A helical minibinder against a Thermococcaceae cell division protein

The starting design is a 73-residue minibinder that lays two helices against a mostly helical face of its target, a cell division protein from Thermococcaceae. All structures and binding effects here are computed predictions, not experimental findings.

Target sequence: MGKETSIVEKLELVIPGFHGYKKKELIREDDRLVRGKVADTLALARREMERALQRCAMVGCAQMVAIDNLRKKLMALESRVRHAEAGYRGYFDRVKFKEEELNRLLEYDAKMIELAEEILNEVKALNGQIANPQALGMAVLNLDDKLINFEEVLGKRMSFAAGE

Starting design: STKVERLQARVDDLEYRIEIILIFIDNIQKNPGGEGAAENDAFLKKNLKKQIAIYMRVKAQFDKAQAEEAAAQ

Co-folded model of the target and the binder:
């Protein structure tokens, strides 16, 4: 079984209607479906982060400002994913795509979905540590690391879609 | 950094914390029928009182440090 087949199968499980970039006329729709799924996962993380900030404000946790800064970073990443199409330079309008190009999109997509889930899980962990200063401090650092990693993958995908 | 600069940073941090708490209190006032609103409001107001008390102490320390620096001129 090929690596691409395994990636497509994984993405089809979590993205209803995803065609795996197998149909030329639907490649743009597949991009929108993937970005929609990623952005929706980040939106769940943003809402959980908002709940964590409220709990912090209620009990007076040590990381209130850091949590608010990470919430703003997460919101910005969510917006960048939803509106990434604005930075495209006709890549998805082309008549012909190489198999290698579509396989690279699949790899970026799988990584973004994986990282978005990791971000959601890390925000949930952070929310569970509001009353524990040492564990909360580590959760803040871990979440920041995952946001940096996500931003790097998103940036690479956007550059690829802009004709890099 | 100087003592004045460190205390200024603490004052700024406390002001930002107080602003966050006030925003959540305002959100409850705009939607008071939500589940747990009265309990959340009470916790927020309790923490607000604590942060204001800390702010007043740190602000006094800052004002004193600033006056001492001015007197050394």
């Amino acid at each position: 079984m090929g690596k691409e087949t395994s990636i497509v199968e994984k993405l089809e499980l979590v993205i209803p209607g995803f065609h795996g970039y197998k149909k030329k006329e639907l490649i743009r729709e597949d991009d929108r479906l993937v970005r929609g799924k990623v952005a929706d996962t980040l939106a769940l993380a943003r809402r959980e982060m908002e709940r964590a900030l409220q709990r912090c404000a209620m009990v007076g946790c040590a990381q209130m400002v850091a949590i608010d800064n990470l919430r703003k970073k997460l919101m910005a990443l969510e917006s960048r994913v939803r509106h990434a199409e604005a930075g495209y330079r006709g890549y998805f309008d082309r008549v012909k795509f190489k198999e290698e190009e579509l396989n690279r999109l699949l790899e970026y997509d799988a990584k973004m979905i994986e990282l978005a889930e990791e971000i959601l899980n890390e925000v949930k962990a952070l929310n569970g540590q509001i009353a524990n200063p040492q564990a909360l401090g580590m959760a803040v650092l871990n979440l920041d690391d995952k946001l940096i990693n996500f931003e790097e993958v998103l940036g690479k995908r956007m550059s690829f879609a802009a004709g890099e | 950094s100087t003592k004045v600069e460190r205390l200024q940073a603490r004052v700024d941090d406390l002001e930002y914390r107080i602003e966050i708490i006030l925003i959540f209190i305002d959100n409850i006032q705009k939607n008071p029928g939500g589940e747990g609103a009265a309990e959340n409001d009470a916790f927020l107001k309790k923490n607000l009182k604590k942060q204001i008390a800390i702010y007043m102490r740190v602000k006094a320390q800052f004002d004193k440090a600033q006056a001492e620096e001015a007197a050394a001129q």

On the binder's first helix, R17, I20, I21 and F24 cover a largely nonpolar patch around target L53, A57 and M64, with Y16 alongside. On the second, N40, F43 and L44 surround target M58, and N47 reaches the target's backbone. Each trial is compared with the reference, the best design so far.

I'd call Y16→W a heavy loser for predicted binding. Tyrosine rests on target V65 and D68 and hydrogen-bonds to D68 and K72. With tryptophan, which is bulkier and lacks the hydroxyl, the binder cannot be placed reliably.

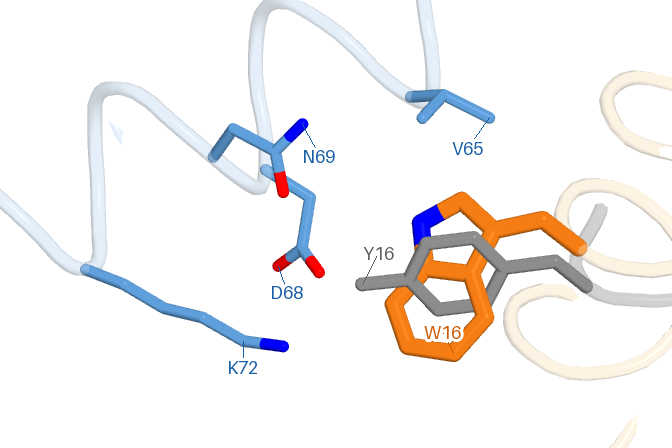
Y16→W near target V65, D68 and K72, with the old side chain gray, the new orange and target residues blue. These views use one predicted model apiece and draw its polar contacts as dashes; the text follows the consensus of the predictions, so the two can differ.

The binder with I20→M is predicted to be a far weaker hit than the reference. Isoleucine nestles among target L53, M64 and D68, whereas methionine yields no dependable arrangement. The site may need a compact, branched shape.

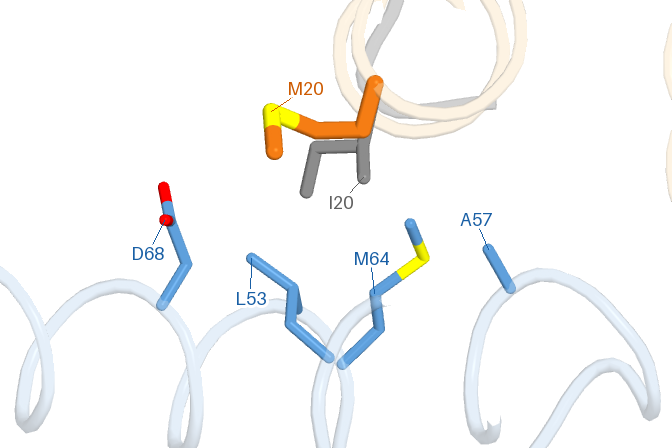
I20→M near target L53, M64 and D68.

Grafting N47→W onto the reference greatly loosens its modelled grip. Asparagine hydrogen-bonds to the backbone of target A57. The variant's placement is uncertain, perhaps because an indole ring cannot fit so near the main chain.

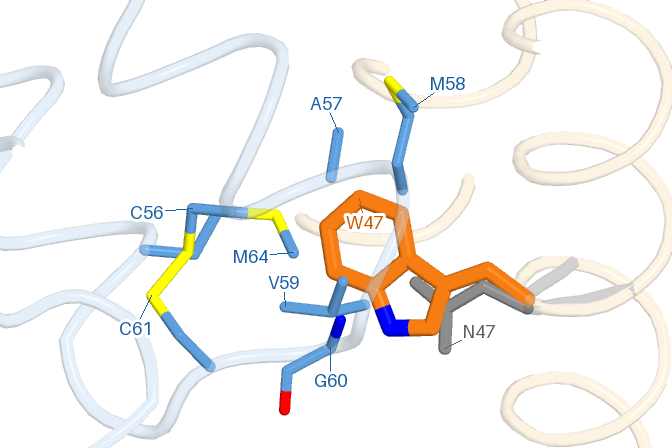
N47→W, overlaid on the earlier design's pose, near target A57, M58 and G60.

The Y16→Q variant is expected to be better able to bind. Glutamine keeps the contact with target V65 and the hydrogen bond to D68, and bonds to N69 instead of K72. A slimmer side chain may sit more easily here. This becomes the reference.

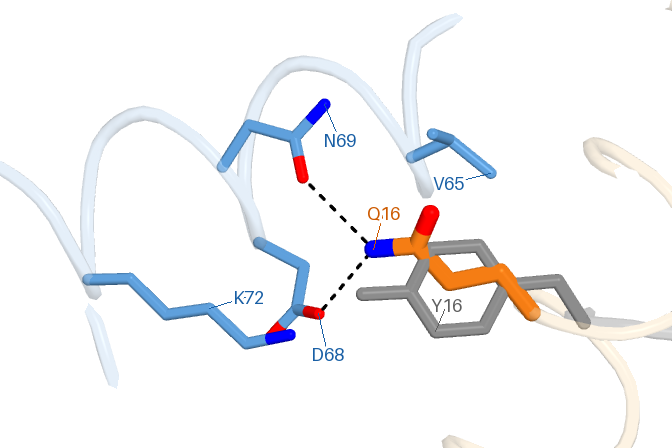
Y16→Q near target V65, D68, N69 and K72.

Variant Q16→I gives approximate parity in predicted affinity. Isoleucine still touches target V65 but cannot hydrogen-bond to D68 or N69, while binder I21 settles against target A57. Those bonds seem dispensable, or offset by nonpolar contact. Q16 stays.

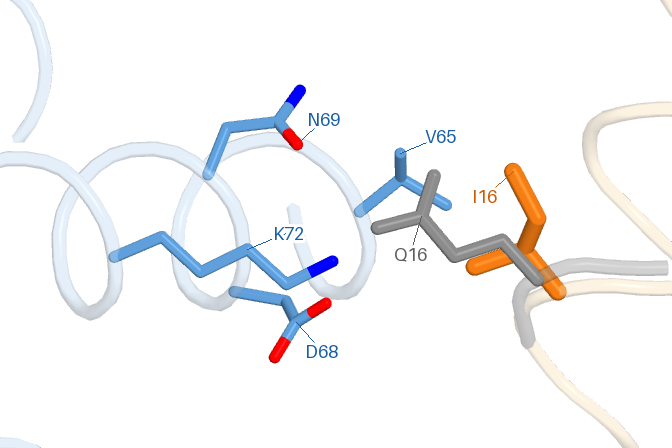
Q16→I near target V65, D68 and N69.

Relative to the reference, I21→L with F24→Y is predicted to bind far worse. Leucine meets target A57 more fully, tyrosine adds a hydrogen bond to the backbone of target Q54, and binder R17 gains one to that of target A62. These apparent gains do not explain the loss.

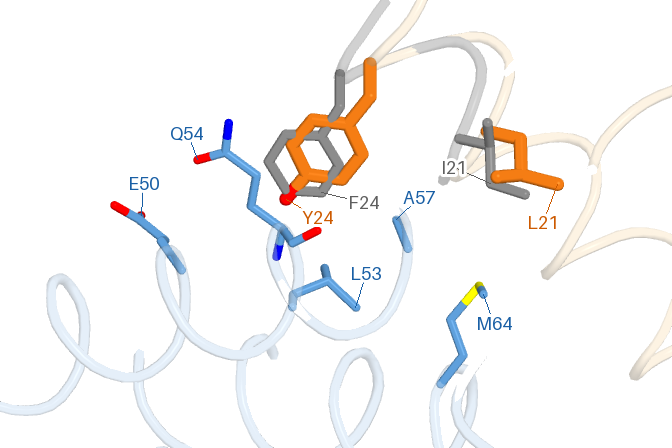
I21→L and F24→Y near target L53, Q54 and A57.

I'd call I23→Y a winner for predicted binding. Isoleucine at this first-helix position makes no lasting contact, but tyrosine is long enough to offer its hydroxyl to the carboxylate of target E50. That bond apparently outweighs binder F24 losing touch with target A57, and Y23 is carried forward.

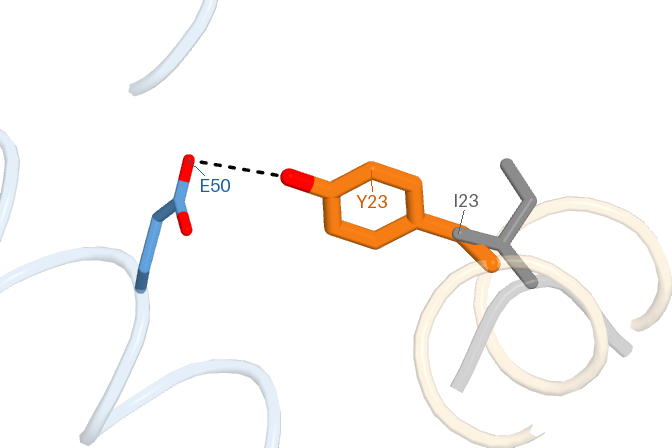
I23→Y near target E50.

The binder with I28→Y is a weaker predicted hit than the reference. Isoleucine only grazes target Q54; tyrosine lies against it and hydrogen-bonds to it, and binder F24 regains target A57. The contacts leave the decline unexplained.

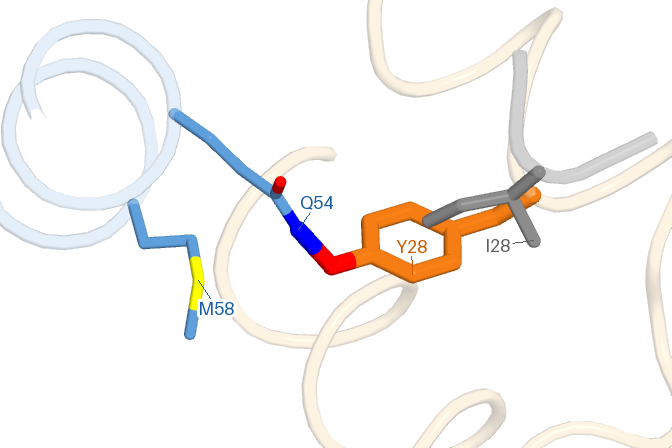
I28→Y near target Q54 and M58.

Grafting Q16→S onto the reference leaves its modelled grip about unchanged. Serine keeps target V65 but loses the bonds to D68 and N69. In possible compensation, binder R17 bonds to the backbone of target A62, and binder I20 and I21 reach target V65 and A57, respectively. Q16 stays, though avoiding a large ring seems to be what matters here.

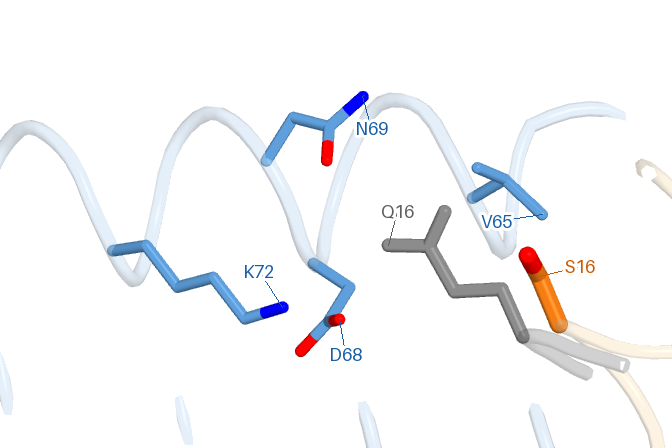
Q16→S near target V65, D68 and N69.

The I20→R variant is expected to be much less able to bind. No trustworthy complex emerges. A long, charged side chain probably suits the space beside target L53 and M64 poorly, even with acidic D68 nearby.

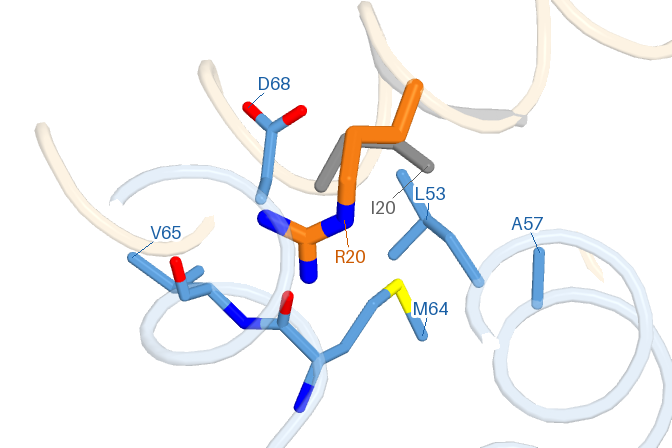
I20→R, overlaid on the earlier design's pose, near target L53, M64 and D68.

Combining N27→K and F43→M gives a predicted affinity gain. Asparagine has no steady partner, whereas lysine forms a salt bridge with target E50, which binder F24 now also touches. Methionine takes over phenylalanine's contact with target M58. The charge pair is a plausible cause, but neither substitution is tested alone. Both enter the reference.

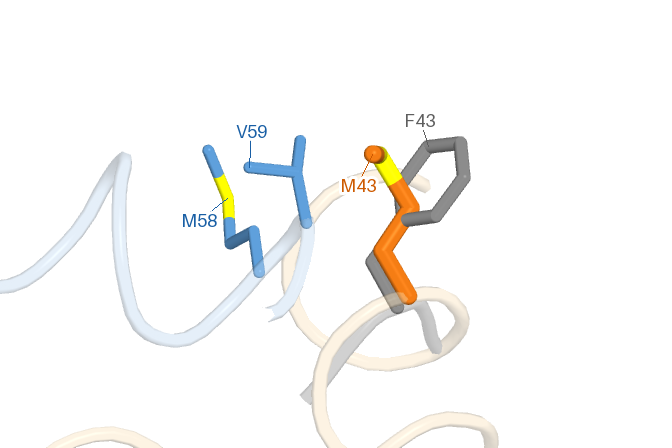
F43→M near target M58 and V59.

Relative to the reference, R17→I with N47→S is predicted to bind better. Arginine touches target M64, while isoleucine spans M64 and V65, matching their nonpolar character, and binder D13 also meets V65. Serine preserves the bond to the backbone of target A57 with less bulk. The credit cannot be divided, and both are kept.

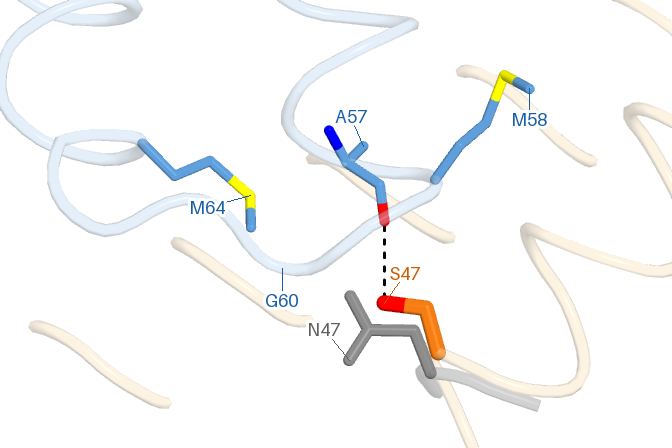
N47→S near target A57, M58 and G60.

I'd call I17→L with N40→Q a loser for predicted binding. Leucine retains target M64 and V65, and glutamine retains target M58 while adding a hydrogen bond to Q54. Altered branching or extra length may be responsible, but the contacts show no clear fault.

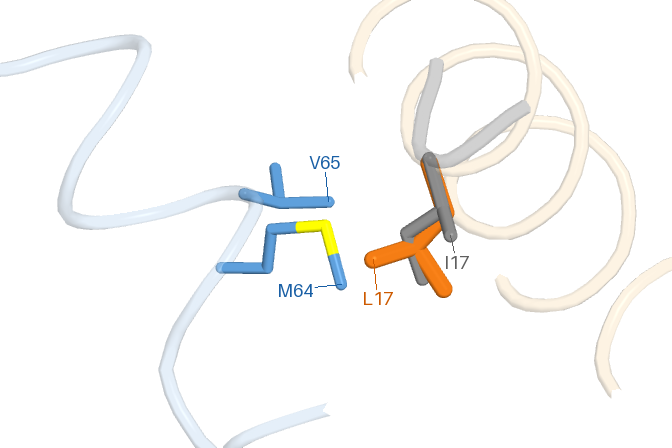
I17→L near target M64 and V65.

The binder with N40→D and A72→S is predicted to be a comparable hit to the reference. Aspartate, similar in size to asparagine, lies against target M58 as before, and binder position 72 has no stable contact in either form. Neither substitution is kept.

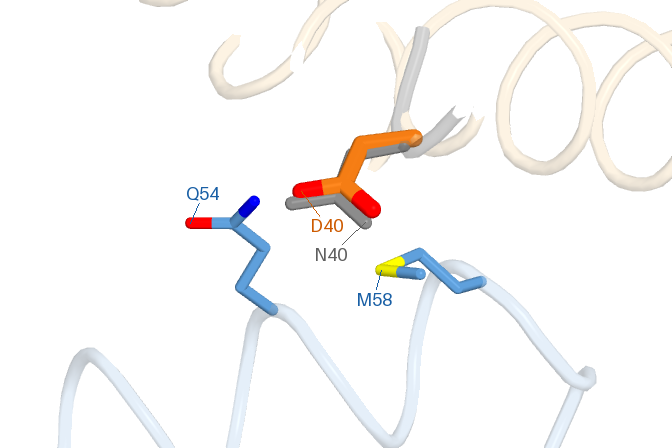
N40→D near target Q54 and M58.

Grafting D13→N and I20→K onto the reference sharply loosens its modelled grip. Lysine keeps isoleucine's neighbours and forms a salt bridge with target D68, but brings its positive charge close to target R71. Binder Q16 loses its hydrogen bonds, and binder positions 13 and 17 draw back from target V65. Repulsion and a charge beside nonpolar groups may outweigh the bridge, though D13→N could contribute.

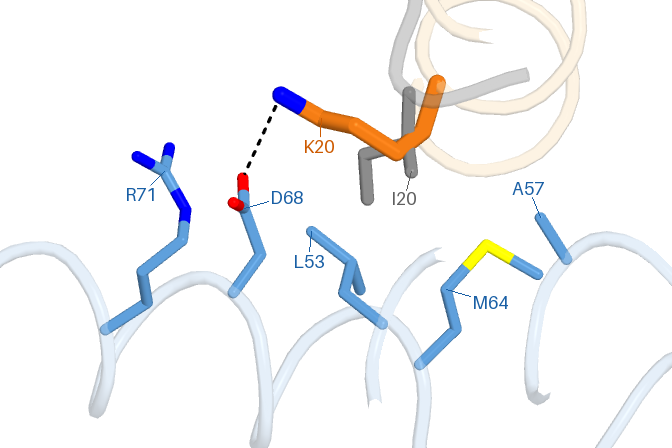
I20→K near target L53, M64, D68 and R71.

The variant with N40→F and L44→M is expected to be less able to bind. Both positions still touch target M58, and methionine keeps A57 while extending to Q54. No contact is lost, so crowding around M58 is only a tentative explanation.

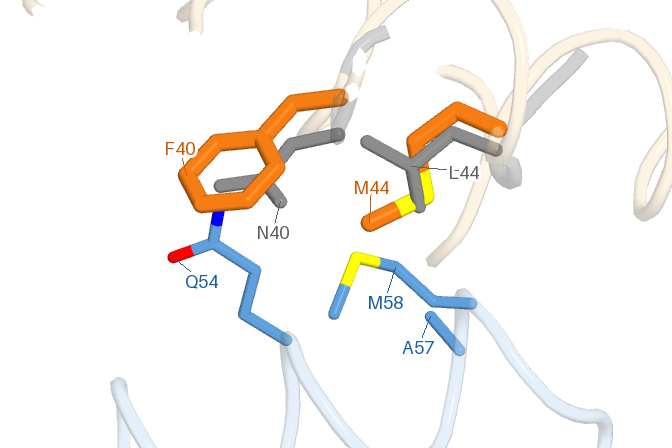
N40→F and L44→M near target Q54, A57 and M58.

Combining F24→Y and N40→W gives a predicted affinity loss. Tryptophan maintains the contact with target M58. The new tyrosine bonds to the backbone of target E50, while binder Y23 loses its bond to that residue. Either this exchange or the bulk at position 40 could be costly.

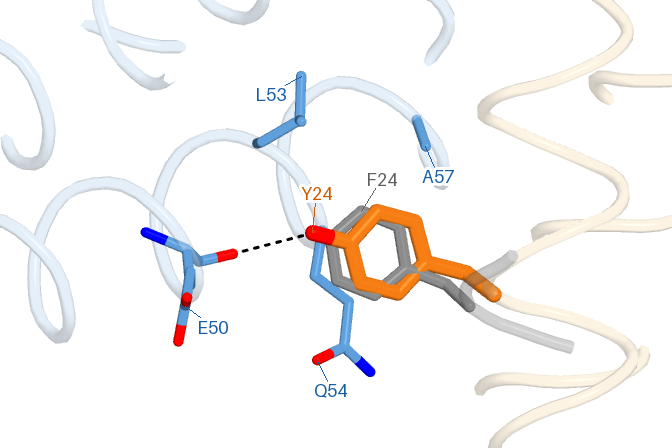
F24→Y near target E50, L53 and Q54.

Relative to the reference, I17→Y with F24→Y is predicted to bind far worse. Binder Y17 bonds to the backbone of target C61 but gives up V65. Binder Y24 again bonds to the backbone of target E50, which loses its links to binder Y23 and K27. Every variant containing F24→Y fares worse, suggesting that the hydroxyl is unwelcome, although it is never tested alone.

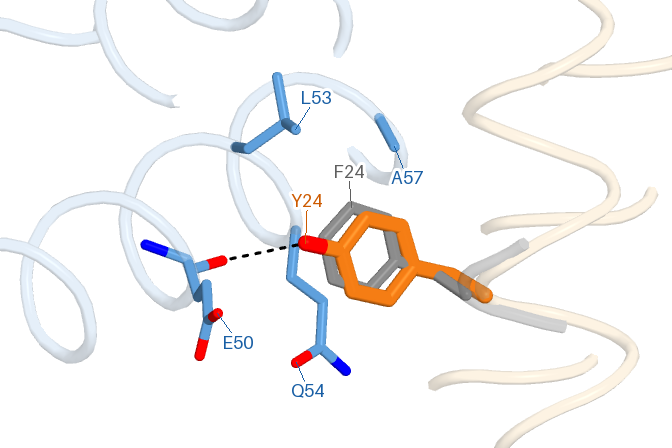
F24→Y beside target E50, L53, Q54 and A57.

The best design of the series carries Y16→Q, R17→I, I23→Y, N27→K, F43→M and N47→S. It is predicted to bind far better than the start, with a confidently modelled interface.

Final design: STKVERLQARVDDLEQIIEIILYFIDKIQKNPGGEGAAENDAMLKKSLKKQIAIYMRVKAQFDKAQAEEAAAQ

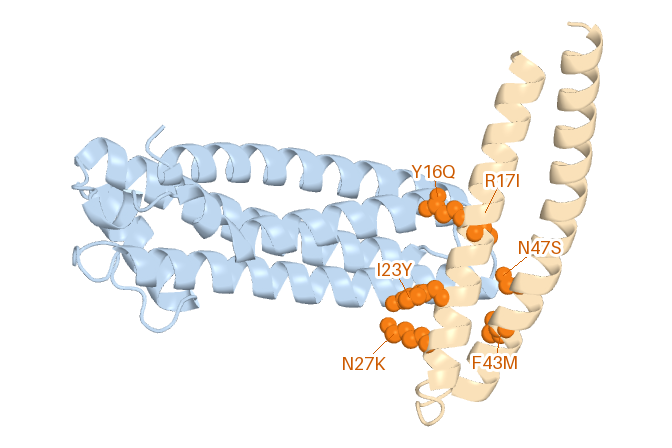
The final complex, with the target pale blue, the binder pale orange and side chains that differ from the start as orange spheres.

The predictions favor a nonpolar core on the binder's first helix: isoleucine at 20 against target L53 and M64, isoleucine at 17 across M64 and V65, and phenylalanine at 24 over L53 and Q54. Beside it, binder position 16 does about equally well with glutamine, isoleucine or serine, while tyrosine at 23 and lysine at 27 offer target E50 a hydrogen bond and an opposite charge. On the second helix, they favor asparagine or aspartate at 40 with M43 and L44 around target M58, and a small polar residue at 47 for the backbone of target A57.

They disfavor large rings at binder positions 16, 28 and 47 and long or positively charged side chains at 20. Less certainly, since the evidence comes from paired substitutions, they disfavor tyrosine at 24 and extra bulk at 40. An added hydrogen bond or salt bridge does not by itself promise better predicted binding.